The target is AAEL007754-PA, a protein from Aedini mosquitoes, and the sequence here may be a single domain of it.

Target sequence: MPPSIFNFLLPLTLLGHAHLMGIADVSFQRIEQTTGFDILNSSLRITKFNRTSAVLNGTIDILVDLDNDFTFQIKSAYSRLGNNQFNEYPYKIAEQAMCWALNDTFSEHQELFEGTTNFPQVGRDGLCPFPAGHYWFKHFIFKPETMPQMIPEGYWRLTFLIVEKGGRTASLLMYMRISKESYW

The binder is a nanobody (VHH), which starts as: EVQLVESGGGLVQPGGSLRLSCAASGFPFHLKYMSWVRQAPGKGLEWVADITPDGDITYYVDSVKGRFTISRDNAKKSLYLQMNSLRAEDTAVYYCARTLPFLGGGRELLHRGQGTLVTVSS

Structure prediction before any mutation:
């Protein structure tokens, strides 16, 4: 479901400005795994779809069942110019035990992945653990209408972080550019 | 289908106490983070407290730390807010809510009840 289903009725002057600053366009730049190759192995990559779109393709092997001995979080960092000056930004998914993240955060947003992955769906009885297995992504994108309206243009780095109680960690870094020149 | 019904609000003197309750139905309550949010007259919504699905970990906005306690009873599908040492600025409509963190650093409000009014006044 699109996150916004209502139109703001604005004065004609403000409507022009809202249009210019409207829907964000998300372009994936690259993705890399930096740690945790004994927890998961990512072969995810960014593939150009057209001049303005890049999509996530590839596979990820989850090597162990991910239960509440693991936590999950997403951190973000921002760079206006895209140089090595990424600064931590308050946008994040707070650290949660894995199954709580699955049954709360993921389950509320799992439709975003519909048709683009074979991740298991979370039903009314919940899912715990996230099972070890071979998973694929095909042509995944963040749809512009699902992005918060207040996200600044520029370059973003998301850190997907999984932490085991025993001290092992797995991290994936996803780099993207957000622009507001496009309208969808 | 999702229902959240708050109760326990009322008029109380500064320094007094109230206990808010919320009855939940229509979703797997024991799997979800739960929140209290409030809206003071003429103001926007303010997040007050969160609690994990198992009830073990709680989070509070700084202005209520040490005075408010969130708790839950998963068997009864109920959420609670014990409010002590109440102050005039705590006057608000209090809502039982389901919220999620999102990439904006805030909370996504998924569902809330009709609210219960707390008035702190001499």
């Amino acid at each position: 479901m699109p996150p916004s289903i209502f139109n703001f009725l604005l004065p004609l002057t403000l409507l022009g400005h809202a249009h210019l600053m409207g829907i964000a366009d998300v372009s994936f730049q690259r993705i890399e795994q930096t740690t945790g190759f004994d927890i998961l192995n990512s072969s995810l990559r960014i593939t150009k779809f057209n001049r303005t779109s890049a999509v996530l393709n590839g596979t990820i092997d989850i090597l162990v069942d991910l239960d509440n001995d693991f936590t999950f979080q997403i951190k973000s960092a921002y760079s206006r110019l895209g140089n090595n000056q990424f600064n931590e930004y308050p946008y994040k998914i707070a650290e949660q035990a894995m199954c709580w993240a699955l049954n709360d955060t993921f389950s509320e947003h799992q439709e975003l992945f519909e048709g683009t992955t074979n991740f298991p769906q979370v039903g009314r009885d919940g899912l715990c653990p996230f099972p070890a297995g071979h998973y694929w992504f095909k042509h995944f994108i963040f749809k512009p209408e699902t992005m918060p309206q207040m996200i600044p243009e520029g370059y973003w780095r998301l850190t997907f972080l999984i932490v085991e109680k025993g001290g092992r960690t797995a991290s994936l870094l996803m780099y993207m550019r957000i622009s507001k020149e496009s309208y969808w | 289908e999702v229902q959240l019904v708050e109760s326990g609000g009322g008029l109380v003197q500064p320094g007094g106490s109230l206990r808010l309750s919320c009855a939940a139905s229509g979703f797997p309550f024991h799997l979800k983070y739960m929140s209290w949010v409030r809206q003071a007259p003429g103001k926007g919504l303010e997040w007050v407290a969160d609690i994990t699905p198992d009830g073990d970990i709680t989070y509070y906005v700084d202005s209520v730390k040490g005075r408010f306690t969130i708790s839950r009873d998963n068997a009864k599908k109920s959420l609670y807010l014990q409010m002590n040492s109440l102050r005039a600025e705590d006057t608000a409509v209090y809502y039982c809510a389901r919220t999620l963190p999102f990439l904006g650093g805030g909370r996504e409000l998924l569902h809330r009840g009709q609210g219960t009014l707390v008035t702190v006044s001499s």

The site combines helical target residues, including W100, D104 and E108, with loop residues such as F6, Y91, I93 and P148 and a few neighbouring strand residues. Numbering runs sequentially along each chain, not by an antibody scheme.

Every structure here is a computed model, and every outcome is predicted from such models rather than measured. Each mutant is built on, and compared with, the best design so far, called the template.

## Mutant 1: G104→F

Q: What does G104→F do in the binder's CDR3?

A: The score is essentially unchanged, so the template stays. Neither version settles into a reliable pose, leaving no contacts to interpret.

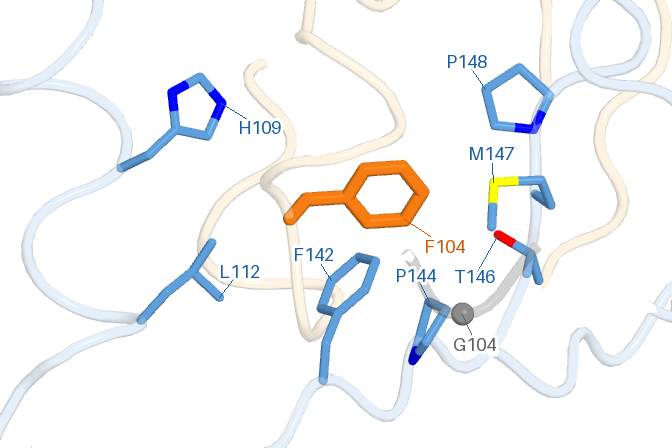
G104→F near target M147 and P148, with the old binder overlaid on the new pose, the old residue gray, the new orange and the target blue. In every panel, a dashed line is a polar contact in that particular model; only those that persist from model to model count as bonds in the text.

## Mutant 2: L110→I

Q: How does the CDR3 swap L110→I fare?

A: The modelled interface improves, and this mutant becomes the template. The binder now has a defined pose, with its I110 against target E108. Isoleucine branches closer to the backbone than leucine, which may steady the base of the loop.

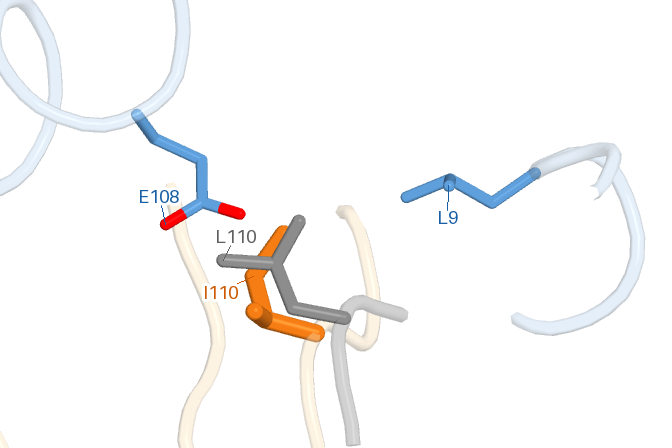
L110→I with target L9 and E108.

## Mutant 3: G104→E

Q: What happens when G104→E puts an acid in CDR3?

A: This mutant is expected to be a weaker binder and is set aside. The glycine only grazes target Y91 and P148, and with glutamate the pose becomes uncertain. A charge may sit poorly beside these largely nonpolar rings.

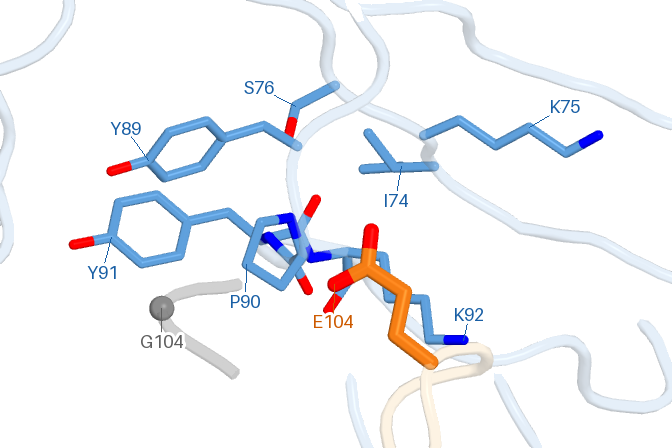
G104→E overlaid on the earlier pose, near target Y89, P90 and Y91.

## Mutant 4: D54→E

Q: What comes of lengthening a CDR2 acid with D54→E?

A: The result is inferior by the score. Binder D54 rests against target W100, whereas the glutamate version has no dependable placement. Since the charge is the same, the extra length is the likely problem.

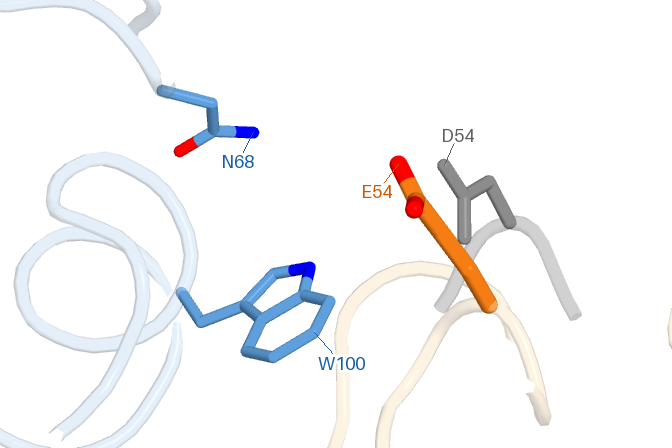
D54→E beside target N68 and W100.

## Mutant 5: L100→Y

Q: How does CDR3 respond to L100→Y?

A: The modelled interface deteriorates sharply. Binder L100 lies against target D104, T105 and E108, and no clear pose survives the swap. A rigid tyrosine ring probably cannot fit this helical surface as leucine does.

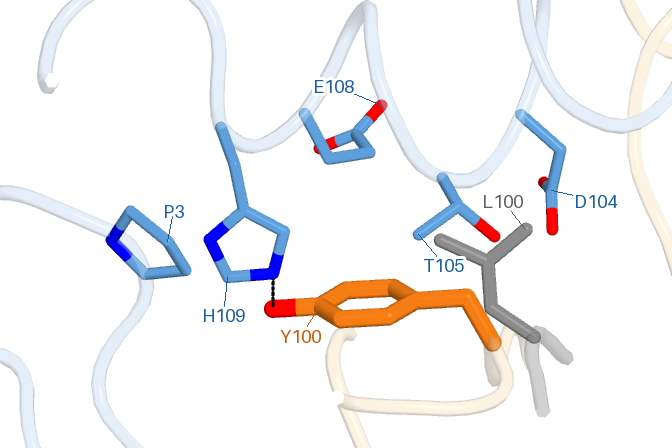
L100→Y with target D104, T105, E108 and H109.

## Mutant 6: L31→M

Q: What is the effect of L31→M in CDR1?

A: Weaker binding is expected. The leucine brushes target N103, D104 and the R124 to G126 loop, while the methionine mutant cannot be placed reliably. Such light contacts do not readily explain the loss.

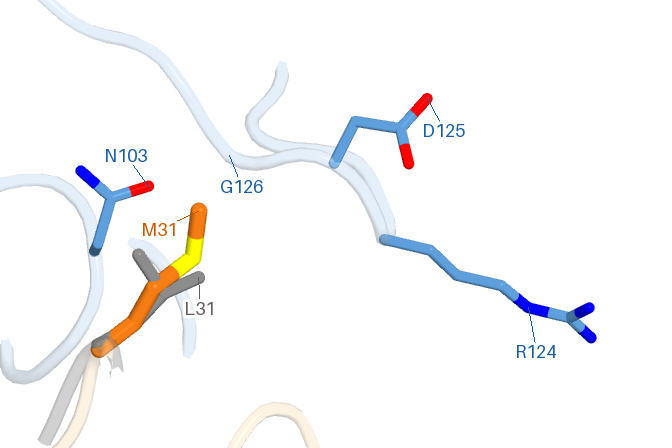
L31→M near target N103, R124, D125 and G126.

## Mutant 7: P53→F

Q: What does trading one ring for another, P53→F, do in CDR2?

A: By the score, the mutant is far inferior. Binder P53 sits against target W100, and with phenylalanine the pose is unresolved. Proline's compact ring and restricted backbone may shape the turn that meets the tryptophan.

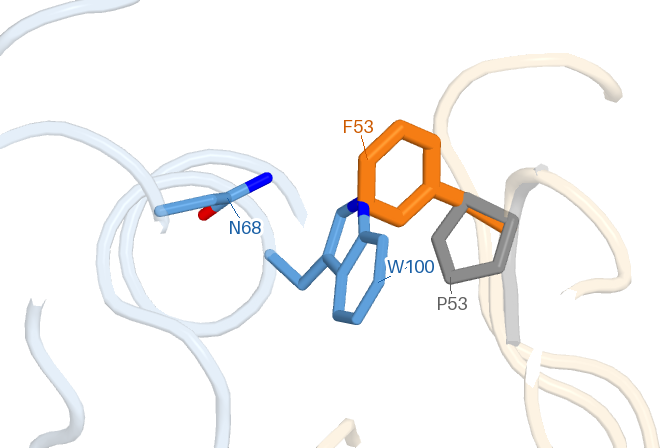
P53→F overlaid on the earlier pose, with target N68 and W100.

## Mutant 8: R107→Y

Q: How does R107→Y in CDR3 compare with the template?

A: The modelled interface deteriorates. Binder R107 leans on target F6, but the tyrosine mutant finds no convincing pose. Arginine's reach or positive charge may matter here.

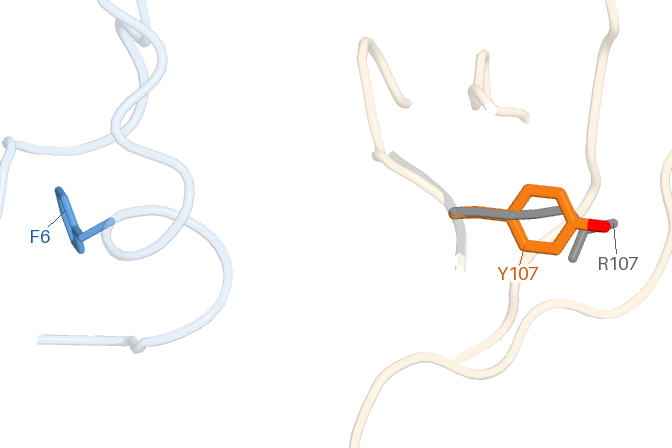
R107→Y beside target F6.

## Mutant 9: L109→H

Q: What follows from L109→H in CDR3?

A: This is expected to be a much weaker binder. The leucine only skims target F6, and histidine leaves the pose in doubt. So slight a contact explains little, though a polar ring might disturb the loop itself.

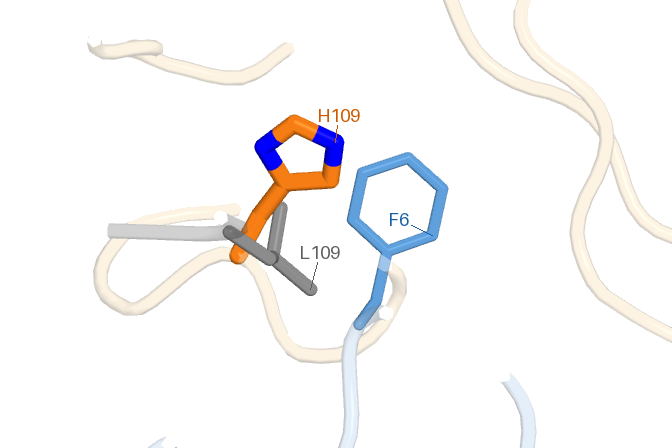
L109→H overlaid on the earlier pose, near target F6.

## Mutant 10: D54→F

Q: What if D54→F places an aromatic ring in CDR2?

A: The modelled interface deteriorates severely. Aspartate contacts target W100, and although phenylalanine could in principle stack there, no trustworthy pose emerges. Together with D54→E, this suggests little room for a larger side chain.

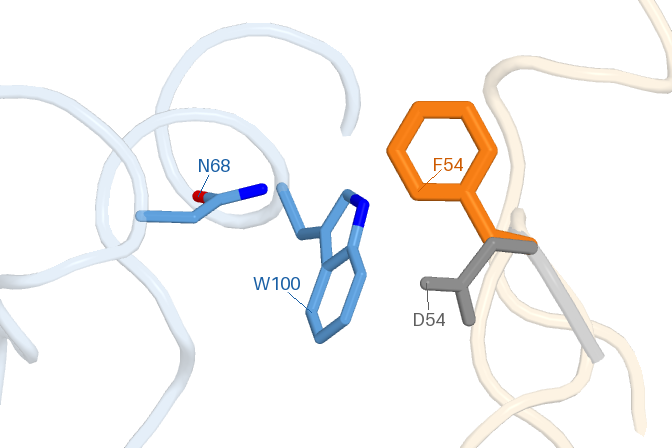
D54→F overlaid on the earlier pose, with target N68 and W100.

## Mutant 11: T99→S

Q: What does removing a methyl group with T99→S do in CDR3?

A: It leaves the design inferior by the score. Binder T99 contacts target F6, while the serine version lacks a settled pose. The methyl may supply nonpolar packing or help hold the loop's shape.

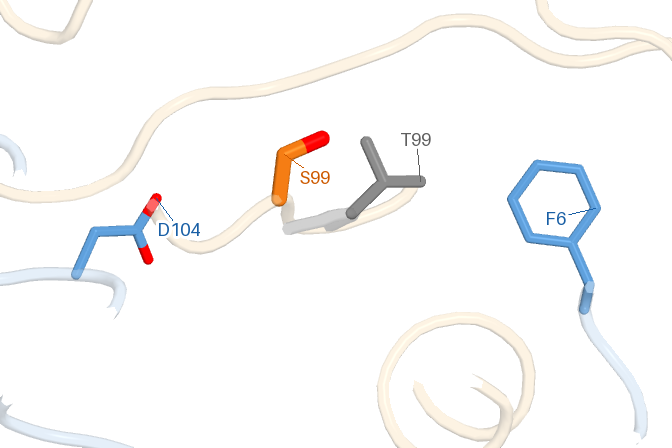
T99→S overlaid on the earlier pose, near target F6 and D104.

## Mutant 12: L109→V

Q: How does the CDR3 swap L109→V turn out?

A: A much stronger binder is expected, and V109 joins I110 in the template. Leucine grazes target F6, while valine makes no consistent target contact, and the pose shifts.

Binder K32 gains a hydrogen bond to target S107, binder P101 meets target T105, and binder L103 meets target Y91. In exchange, binder K32 stops packing against target D104, binder T52 leaves target W100, and binder E108 loses its hydrogen bond to target H109. The benefit seems indirect: a smaller nonpolar residue may let CDR3 settle in a way that leucine and histidine do not.

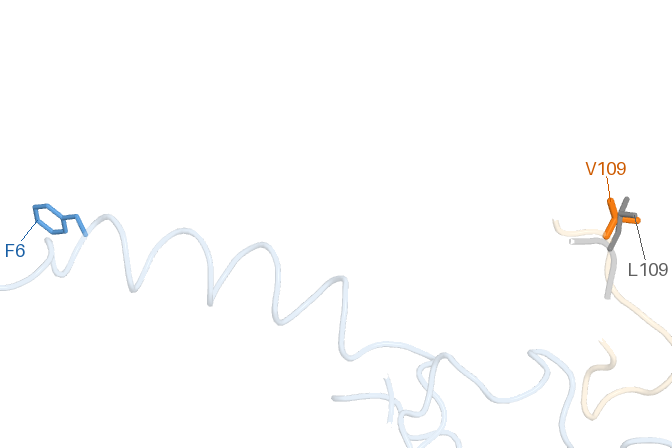
L109→V with target F6.

## Mutant 13: P101→A

Q: What is the result of P101→A in CDR3?

A: The mutant is greatly inferior by the score. Binder P101 nestles against target I93 and T105, and alanine yields no reliable pose. The swap probably costs both packing surface and loop stiffness.

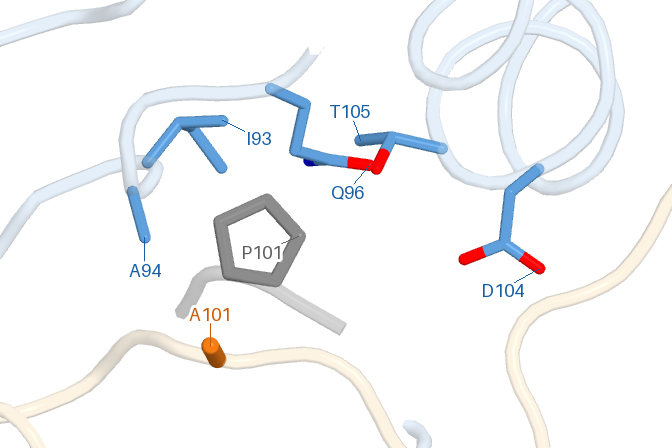
P101→A near target I93, D104 and T105.

## Mutant 14: G104→R

Q: What happens when G104→R adds a positive charge to CDR3?

A: The modelled interface deteriorates substantially. Where glycine skims target Y91 and P148, arginine presses against target P90 and Y91. However, binder P101 loses target I93 and T105, and binder R107 loses its salt bridge to target D104. Charge of either sign may unsettle this loop, although the neutral result for phenylalanine comes from a template without a defined pose.

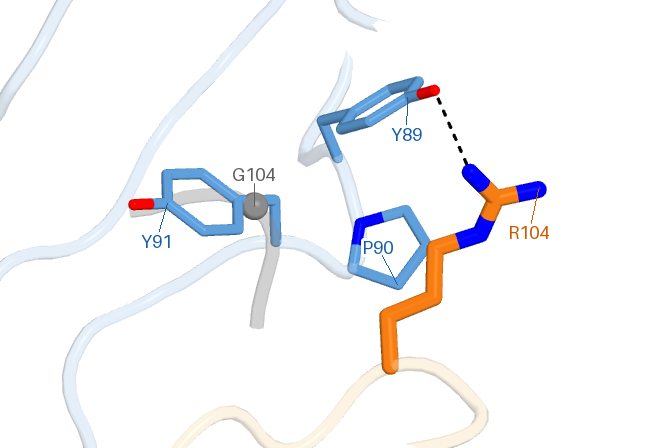
G104→R with target Y89, P90 and Y91, the old binder overlaid on the new pose.

## Mutant 15: D56→S and L103→F

Q: What do D56→S in CDR2 and L103→F in CDR3 do together?

A: The pair is superior by the score, and both swaps are kept. Binder D56 has no lasting target contact, whereas S56 lightly touches target W100, which binder T52 also regains.

Binder F103 keeps leucine's contacts with target Y91, K92, I93 and P148, including the backbone hydrogen bond to K92, and also reaches target S76, M147 and L158. The ring may fill this mostly nonpolar pocket more fully, but neither swap is tested alone, so the credit cannot be assigned.

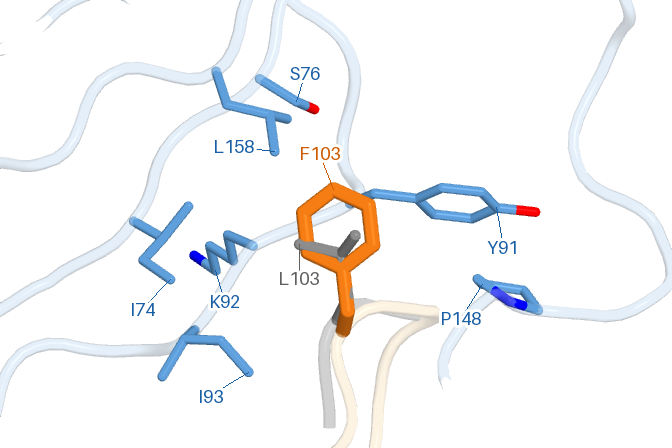
L103→F among target S76, Y91, I93, P148 and L158.

## The best design

The best design carries D56→S, L103→F, L109→V and L110→I. It has a confidently modelled interface and is expected to be a far stronger binder than the start.

Final sequence: EVQLVESGGGLVQPGGSLRLSCAASGFPFHLKYMSWVRQAPGKGLEWVADITPDGSITYYVDSVKGRFTISRDNAKKSLYLQMNSLRAEDTAVYYCARTLPFFGGGREVIHRGQGTLVTVSS

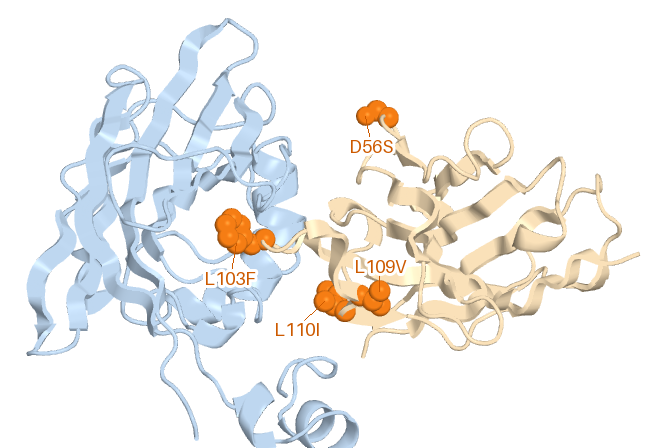
The whole final complex, with the target pale blue, the binder pale orange and side chains that differ from the start as orange spheres.

## What this target wants

The predictions favor a large nonpolar residue at binder position 103, in the pocket around target Y91, I93 and P148, with binder P101 and F102 alongside. Acidic target D104 and E108 suit positive partners: binder R98 forms salt bridges to both and K32 to the latter, while binder L100 adds packing. Target W100 is served by binder Y33 and compact T52, P53 and D54. At the base of CDR3, the models prefer beta-branched V109 and I110.

On the binder, the predictions discourage replacing proline 53 or 101, enlarging D54, charging position 104, or putting aromatic rings at 100, 107 or 109. Even the mild swaps L31→M and T99→S carry a predicted cost.